# Substitutions in a nanobody against a Streptomyces TIR domain-containing protein

The target was a TIR domain-containing protein from Streptomyces, and the sequence used may represent a single domain of it.

Target sequence: MKYFVSYARRDNSPEHLQEISSFLGQTGRVYIDDLEIHDHGADRVRIVVDALAEADVFIAVQSRNYLSTEWTKWELAKALHDKIEVMALLPNWEFARWGTRQWPWPVNYVHARAISAPSMQPTLP

Starting nanobody sequence: EVQLVESGGGLVQPGGSLRLSCAASGFDIDLSFVSWVRQAPGKGLEWIGRIDFVGIIAYNPSLKSLVTISRDNSKNTLYLQMNSLRAEDTATYYCAKHGGPYAAKPGPTGIAYWGQGTTVTVSS

Predicted starting complex, target first:
Amino acid sequence: MKYFVSYARRDNSPEHLQEISSFLGQTGRVYIDDLEIHDHGADRVRIVVDALAEADVFIAVQSRNYLSTEWTKWELAKALHDKIEVMALLPNWEFARWGTRQWPWPVNYVHARAISAPSMQPTLP
Amino acid sequence: EVQLVESGGGLVQPGGSLRLSCAASGFDIDLSFVSWVRQAPGKGLEWIGRIDFVGIIAYNPSLKSLVTISRDNSKNTLYLQMNSLRAEDTATYYCAKHGGPYAAKPGPTGIAYWGQGTTVTVSS
Repeated sequence: MKYFVSYARRDNSPEHLQEISSFLGQTGRVYIDDLEIHDHGADRVRIVVDALAEADVFIAVQSRNYLSTEWTKWELAKALHDKIEVMALLPNWEFARWGTRQWPWPVNYVHARAISAPSMQPTLP
Repeated sequence: EVQLVESGGGLVQPGGSLRLSCAASGFDIDLSFVSWVRQAPGKGLEWIGRIDFVGIIAYNPSLKSLVTISRDNSKNTLYLQMNSLRAEDTATYYCAKHGGPYAAKPGPTGIAYWGQGTTVTVSS
């Protein structure tokens, strides 16, 4: 099982991302972009697109600012467009499947927001 | 509300077979880590095995040859198949849902919710 983890950087410390990586790593391989080693000058958008294309499951980490950045919105819209299985990881360590009553965000918003990749990395807070 | 209801227990002869069921409600079994656990009379809890949400099963090595865990996601139900039953398999059998940050760990550490149990008696 290959997980692509999508998250708002301002809501998720490196320590919390490692905790998520250890949790999901019990059942598969985990991609968390901020925990990856990137070569100097690497095309970060292409690396993310390639990782997403190989994912079996997309994990949206529920947090206050998840839908407040263009990067996370683009990742979620692309996963839905590419028909990757989409789940949310909730603060209580439970999962919600896309489109169920436990899904924490409006579903119609995401369908309407499929857009081109952001031109740059989200700014750190 | 998370609920787990075990069924299928009863009296069985040594060498017999039995299939236990666990009907889950209030959560989706295919999004969870769910275990079978047993407790023999006067004994502590013994973890039997866990199925994860991708369908990978971890067994207690001492019981692996005796049991098979499976699930039916369309019925939100977990199963425990037991074969070649012995008197020492007499126990109350529990279905248990894992939760929290340790939910993915093998064994009982991550268990947050328990069923009422179903009793299996193996007697000649």

The site considered here comprised the target's helical residues E19, S22, F23, Q26 and T27, strand residues Y3, V57, E85, M87, W93, E94, F95 and R97, and loop residues M1 and N92. Numbering runs sequentially along each chain and follows no antibody scheme.

All structures and effects described here are computed predictions that have not been verified by measurement. The starting nanobody, which could not be placed reliably on the target, served as the initial best design so far.

## Trial 1: D52N and F53Y

The D52N and F53Y substitutions compromised predicted affinity for the target. In the binder's CDR2, they removed a negative charge and added a hydroxyl to an aromatic ring. Neither design had a dependable pose, so contacts could not explain the loss.

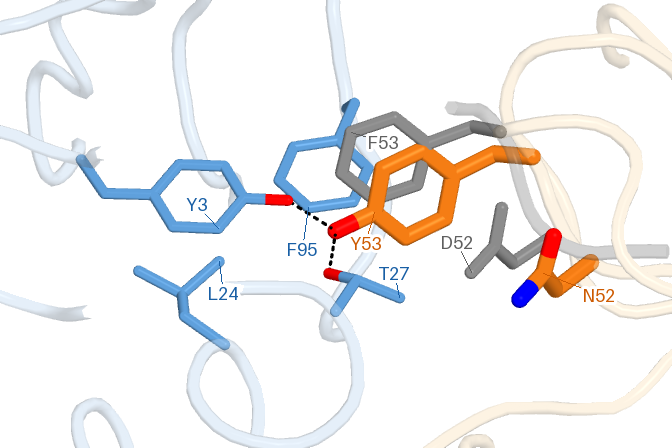
Binder substitutions D52N and F53Y, with old side chains in gray, new ones in orange, and target residues Y3, L24, T27 and F95 in blue. The close-ups each come from a single predicted structure, whose polar contacts are dashed; the text follows the consensus of the predictions, so the two can differ.

## Trial 2: F53Q and H98K

What F53Q and H98K produced was weaker predicted binding. A CDR2 aromatic ring became a polar amide, and a CDR3 histidine became a flexible, positively charged lysine. The binder's placement remained uncertain, and the pair was dropped.

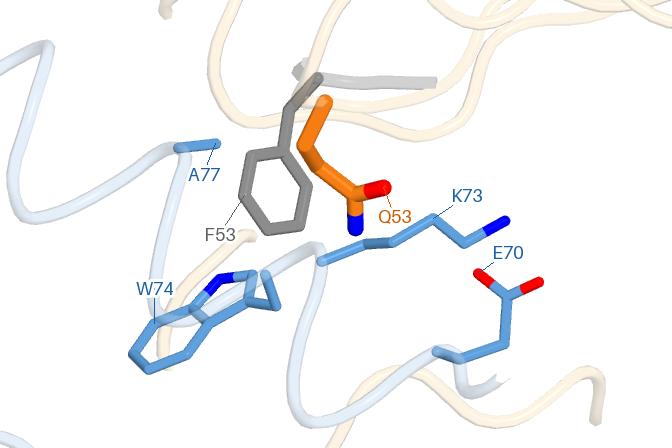
F53Q with target residues E70, K73, W74 and A77, the old binder laid onto the new pose.

## Trial 3: L31N and F33T

In the presence of L31N and F33T, modelled binding appeared diminished. Both exchanged hydrophobic CDR1 side chains for polar ones. This may have left less nonpolar surface to bury, although no reliable pose supported that inference.

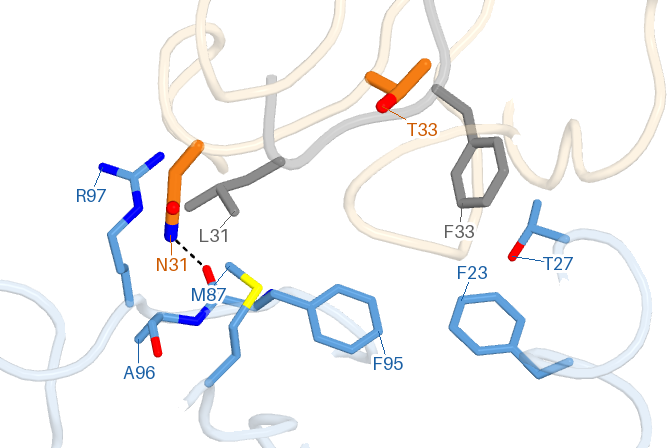
L31N and F33T with target residues F23, T27, M87, F95 and R97.

## Trial 4: D52H and A104R

With D52H and A104R in place, the binder was predicted to underperform the best design so far. Removing an acid from CDR2 and adding a long arginine to CDR3 made the loops more positive, but did not settle them on the target.

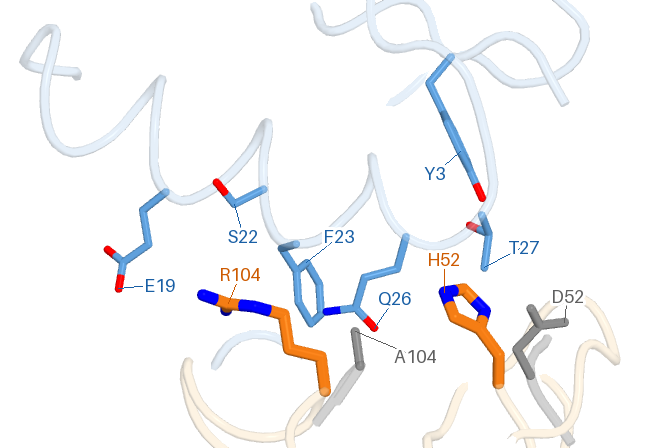
D52H and A104R with target residues E19, S22, F23, Q26 and T27.

## Trial 5: K97R and H98N

Predicted engagement of the target waned with K97R and H98N. At the base of the binder's CDR3, arginine kept the positive charge in a broader group, while asparagine replaced a ring with a small amide. No trustworthy contacts were available to explain the result.

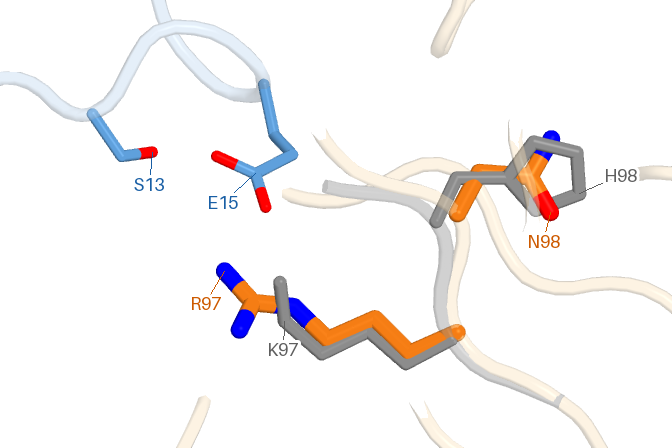
K97R and H98N with target residues S13 and E15, the old binder superimposed on the new pose.

## Trial 6: G100A and P101L

G100A and P101L were unfavorable for computed binding. Glycine permits unusual backbone angles and proline restricts the backbone, so replacing both may have altered the shape of CDR3. The pose was too uncertain to check this.

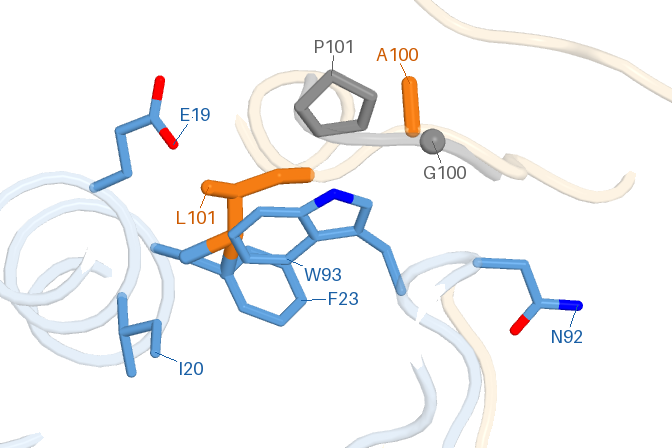
G100A and P101L with target residues E19, I20, F23, N92 and W93.

## Trial 7: F33N and K97Q

The F33N and K97Q substitutions lowered expected affinity. Neutral amides replaced a CDR1 aromatic ring and a CDR3 positive charge, giving up groups suited to packing and ion pairing. Whether either had a partner in the starting design was unclear.

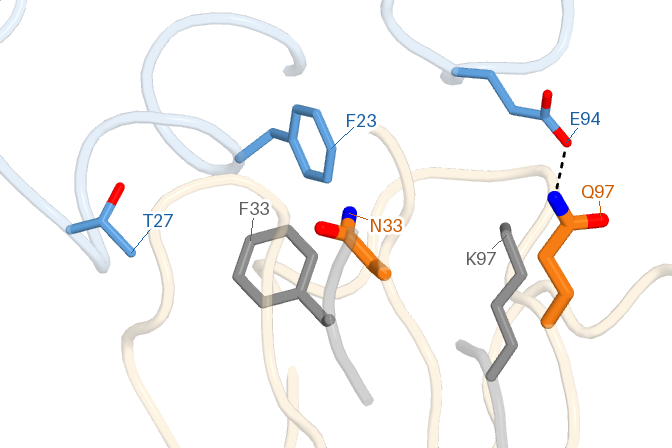
F33N and K97Q with target residues F23, T27 and E94.

## Trial 8: F53M and A103G

F53M and A103G produced weaker modelled binding. Methionine kept the CDR2 position hydrophobic but lacked the rigid ring, and glycine removed a methyl group from CDR3. Added flexibility was a possible cost, though the binding geometry stayed unresolved.

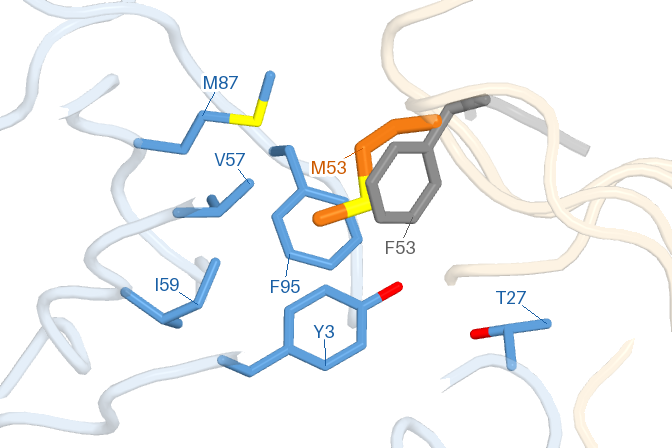
F53M with target residues Y3, V57, I59, M87 and F95.

## Trial 9: F33L and A103S

With F33L and A103S present, predicted binding appeared reduced. These were modest changes, a smaller hydrophobe in CDR1 and an added hydroxyl in CDR3. No credible pose emerged to show which mattered.

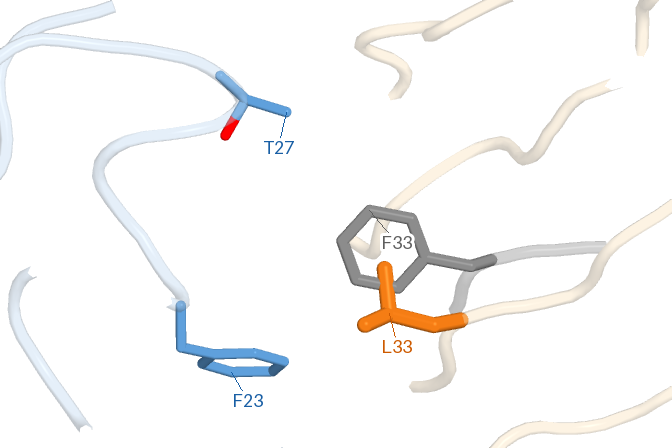
F33L with target residues F23 and T27.

## Trial 10: L31W and F33L

Carrying L31W and F33L, the binder fell short of the best design so far in computed binding. The pair moved aromatic bulk within CDR1, enlarging position 31 and shrinking position 33. The loop stayed hydrophobic, yet found no well-defined place on the target.

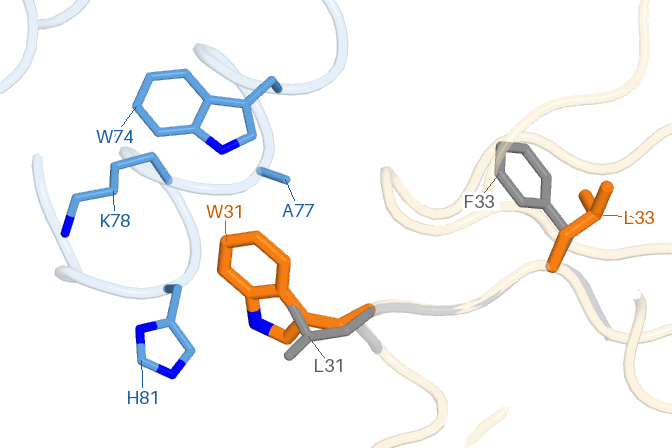
L31W and F33L with target residues W74, A77, K78 and H81, the old binder overlaid on the new pose.

## Trial 11: D30E and V54A

Modelled engagement by the D30E and V54A variant declined. The CDR1 acid grew by one methylene, while a branched CDR2 side chain shrank to a methyl group. Without a reliable complex, the cause remained open.

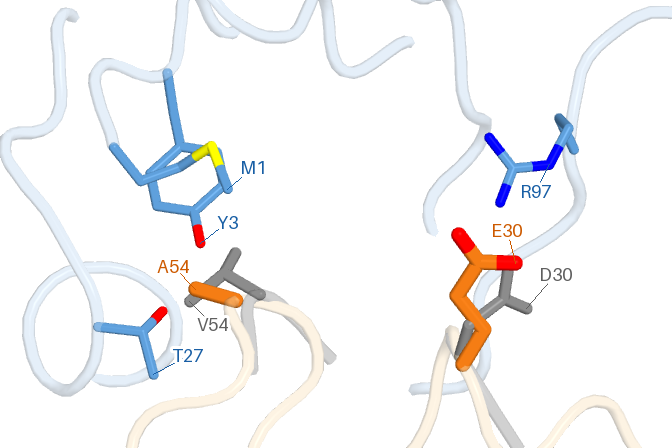
D30E and V54A with target residues M1, Y3, T27 and R97.

## Trial 12: D28R and G100M

D28R and G100M were predicted to be unfavorable for binding. One reversed a charge in CDR1, and the other put a long nonpolar side chain on a flexible point of CDR3. The binder's orientation was again ambiguous.

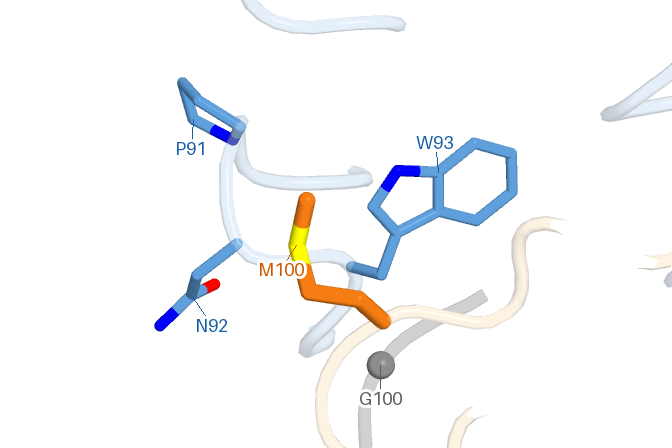
G100M with target residues P91, N92 and W93.

## Trial 13: F53W and G100H

The F53W and G100H substitutions compromised computed affinity. Both added ring bulk, in CDR2 and CDR3 respectively, without yielding an interpretable interface. The starting sequence remained the best design so far.

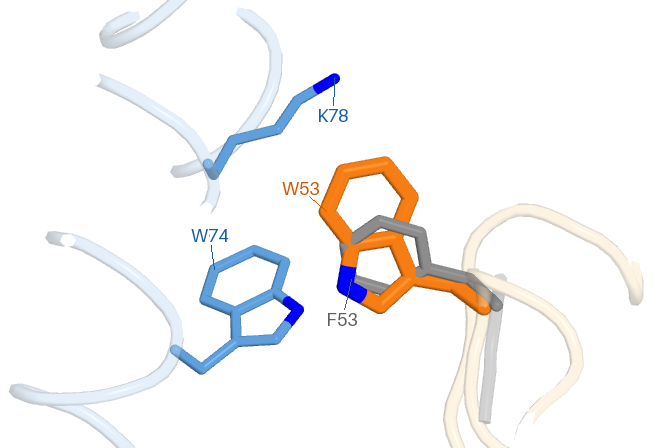
F53W with target residues W74 and K78, the old binder laid onto the new pose.

## Trial 14: P101R and A104S

What P101R and A104S produced was much tighter predicted binding. The nanobody now took a defined pose, with both new CDR3 residues at the interface. Binder R101 formed a salt bridge with target E19 and rested against target W93. Arginine suits such a spot because its charged tip can pair with an acid while its long side chain lies along an aromatic ring.

Binder S104 made a hydrogen bond to the backbone of target F23 and fitted against target F23 and Q26. Its small size plausibly let a polar group approach the helix closely. Losing proline may also have freed the loop, but the substitutions arrived together, so neither could take sole credit. Both were carried forward.

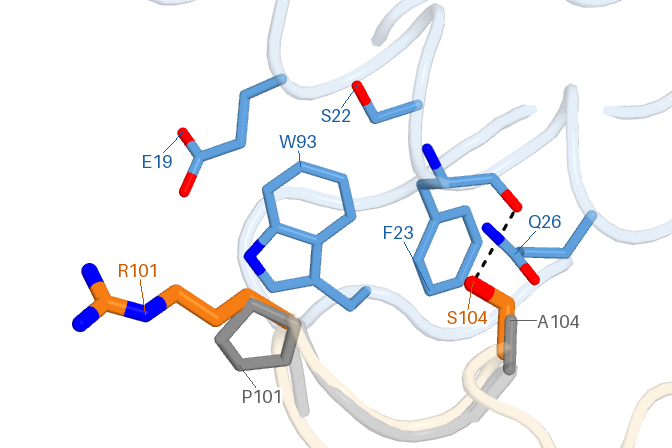
P101R and A104S with target residues E19, S22, F23, Q26 and W93.

## Trial 15: F53H and A103D

In the presence of F53H and A103D, modelled binding appeared greatly diminished. In the best design so far, F53 of CDR2 sat among target Y3, L24, M87 and F95, while A103 of CDR3 just grazed target F23. After the substitutions, the defined pose was gone.

Histidine is more polar than phenylalanine and probably suited that hydrophobic patch less well. Aspartate may have brought a charge beside the target's F23 ring, where shedding water would be costly. Either could have caused the loss, and neither was kept.

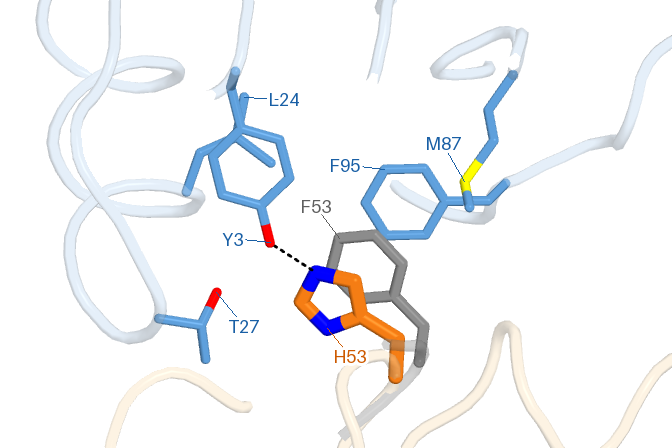
F53H with target residues Y3, L24, T27, M87 and F95.

## Trial 16: L31F and V54A

With L31F and V54A in place, the binder was predicted to underperform the best design so far. In CDR1, L31 had lain against target F95 and R97, whereas F31 reached target Y3, V57, I59, M87 and F95. Binder D28 also gained a salt bridge with target R97.

In CDR2, however, F53 lost its contact with target M87. V54 had packed against target M1, but A54 only brushed target M1 and T27. The new ring may have competed with F53 for the same patch, or alanine may have left a gap. The added contacts did not make a better design, and the pair was discarded.

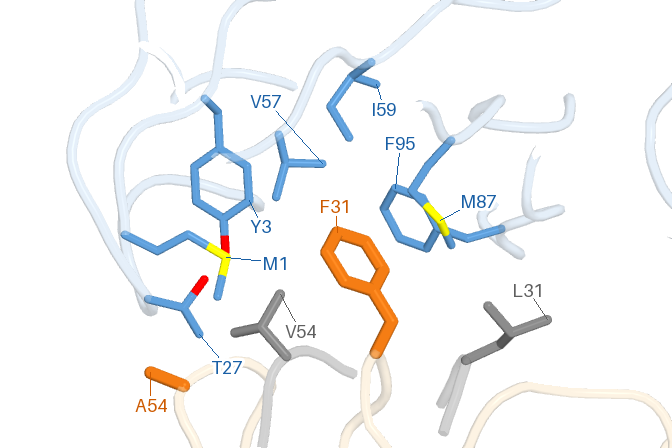
L31F and V54A with target residues M1, Y3, T27, V57, I59, M87 and F95.

## Trial 17: D52F and P108I

Predicted engagement of the target intensified with D52F and P108I. In CDR2, D52 had touched target T27, and F52 kept that contact while also reaching target F95. Binder I56 newly settled against target T27. There were losses too, as binder L31 left target F95 and binder F53 left target Y3 and F95.

An aromatic ring plausibly suited this largely nonpolar surface better than a carboxylate did. CDR3 position 108 had no consistent target contact as either proline or isoleucine, although an effect on loop shape could not be excluded. Both substitutions were carried forward.

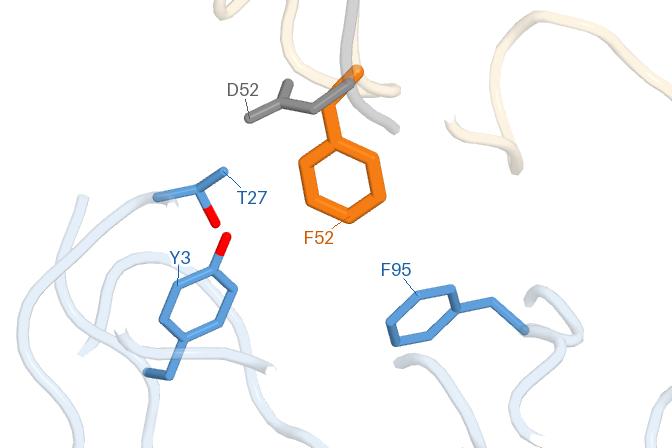
D52F with target residues Y3, T27 and F95.

## Trial 18: I56M and G100V

I56M and G100V were strongly unfavorable for predicted binding. Beforehand, I56 of CDR2 had leaned on target T27, and G100 of CDR3 had skimmed target F23, N92 and W93. The variant could no longer be placed reliably.

Branched valine may have crowded the target or distorted the backbone beside binder R101, while flexible methionine may have packed less firmly than isoleucine. Neither substitution was retained.

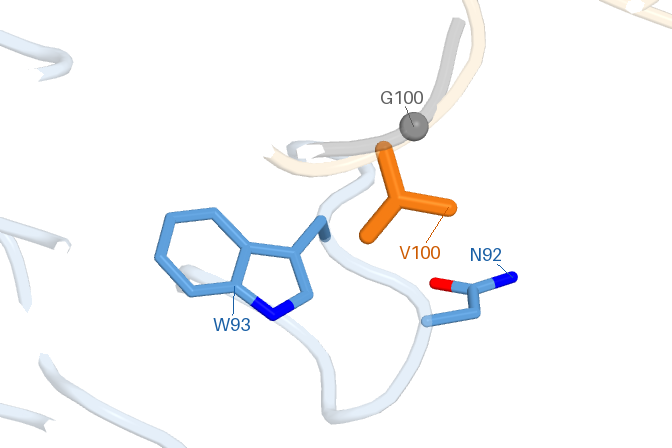
G100V with target residues N92 and W93.

## What this target wants from a binder

The best design overall carried D52F, P101R, A104S and P108I. It was predicted to bind far better than the start, with moderate confidence in its interface.

Final sequence: EVQLVESGGGLVQPGGSLRLSCAASGFDIDLSFVSWVRQAPGKGLEWIGRIFFVGIIAYNPSLKSLVTISRDNSKNTLYLQMNSLRAEDTATYYCAKHGGRYASKPGITGIAYWGQGTTVTVSS

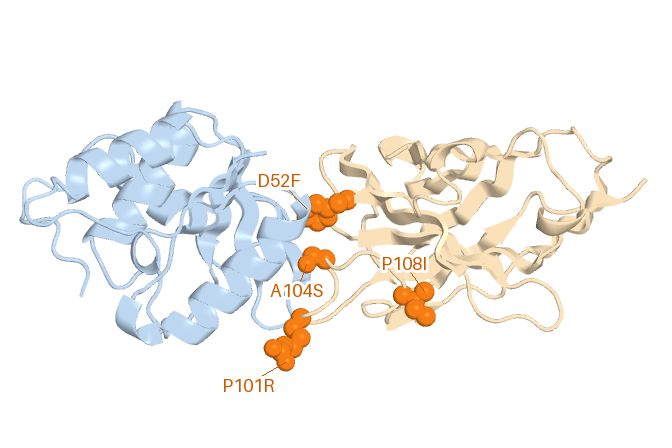
The whole final complex, with the target in pale blue, the binder in pale orange, and side chains that differ from the start as orange spheres.

In CDR3, the predictions favored a long, positive side chain at binder position 101 to meet target E19 and W93. They also favored small residues against the helix, with binder A103 on target F23 and binder S104 hydrogen bonding to that residue's backbone.

In CDR1 and CDR2, the favored surface was mostly hydrophobic. Binder F33 covered target F23 and T27, binder F52 spanned target T27 and F95, and binder F53 met target V57 and M87. Aliphatic binder residues filled in around them: L31 on target M87 and R97, V54 on target M1, and I56 on target T27. Complementary charges paired binder D30 with target R97 and binder K97 with target E94.

The predictions disfavored variants that replaced binder L31, F33, F53, G100 or A103, or trimmed V54 to alanine. Every substitution was tested with a partner, and many without a reliable pose, so these cautions are tentative for any single position. The steepest predicted losses came from adding polarity at positions 53 and 103 together, and from pairing valine at 100 with methionine at 56.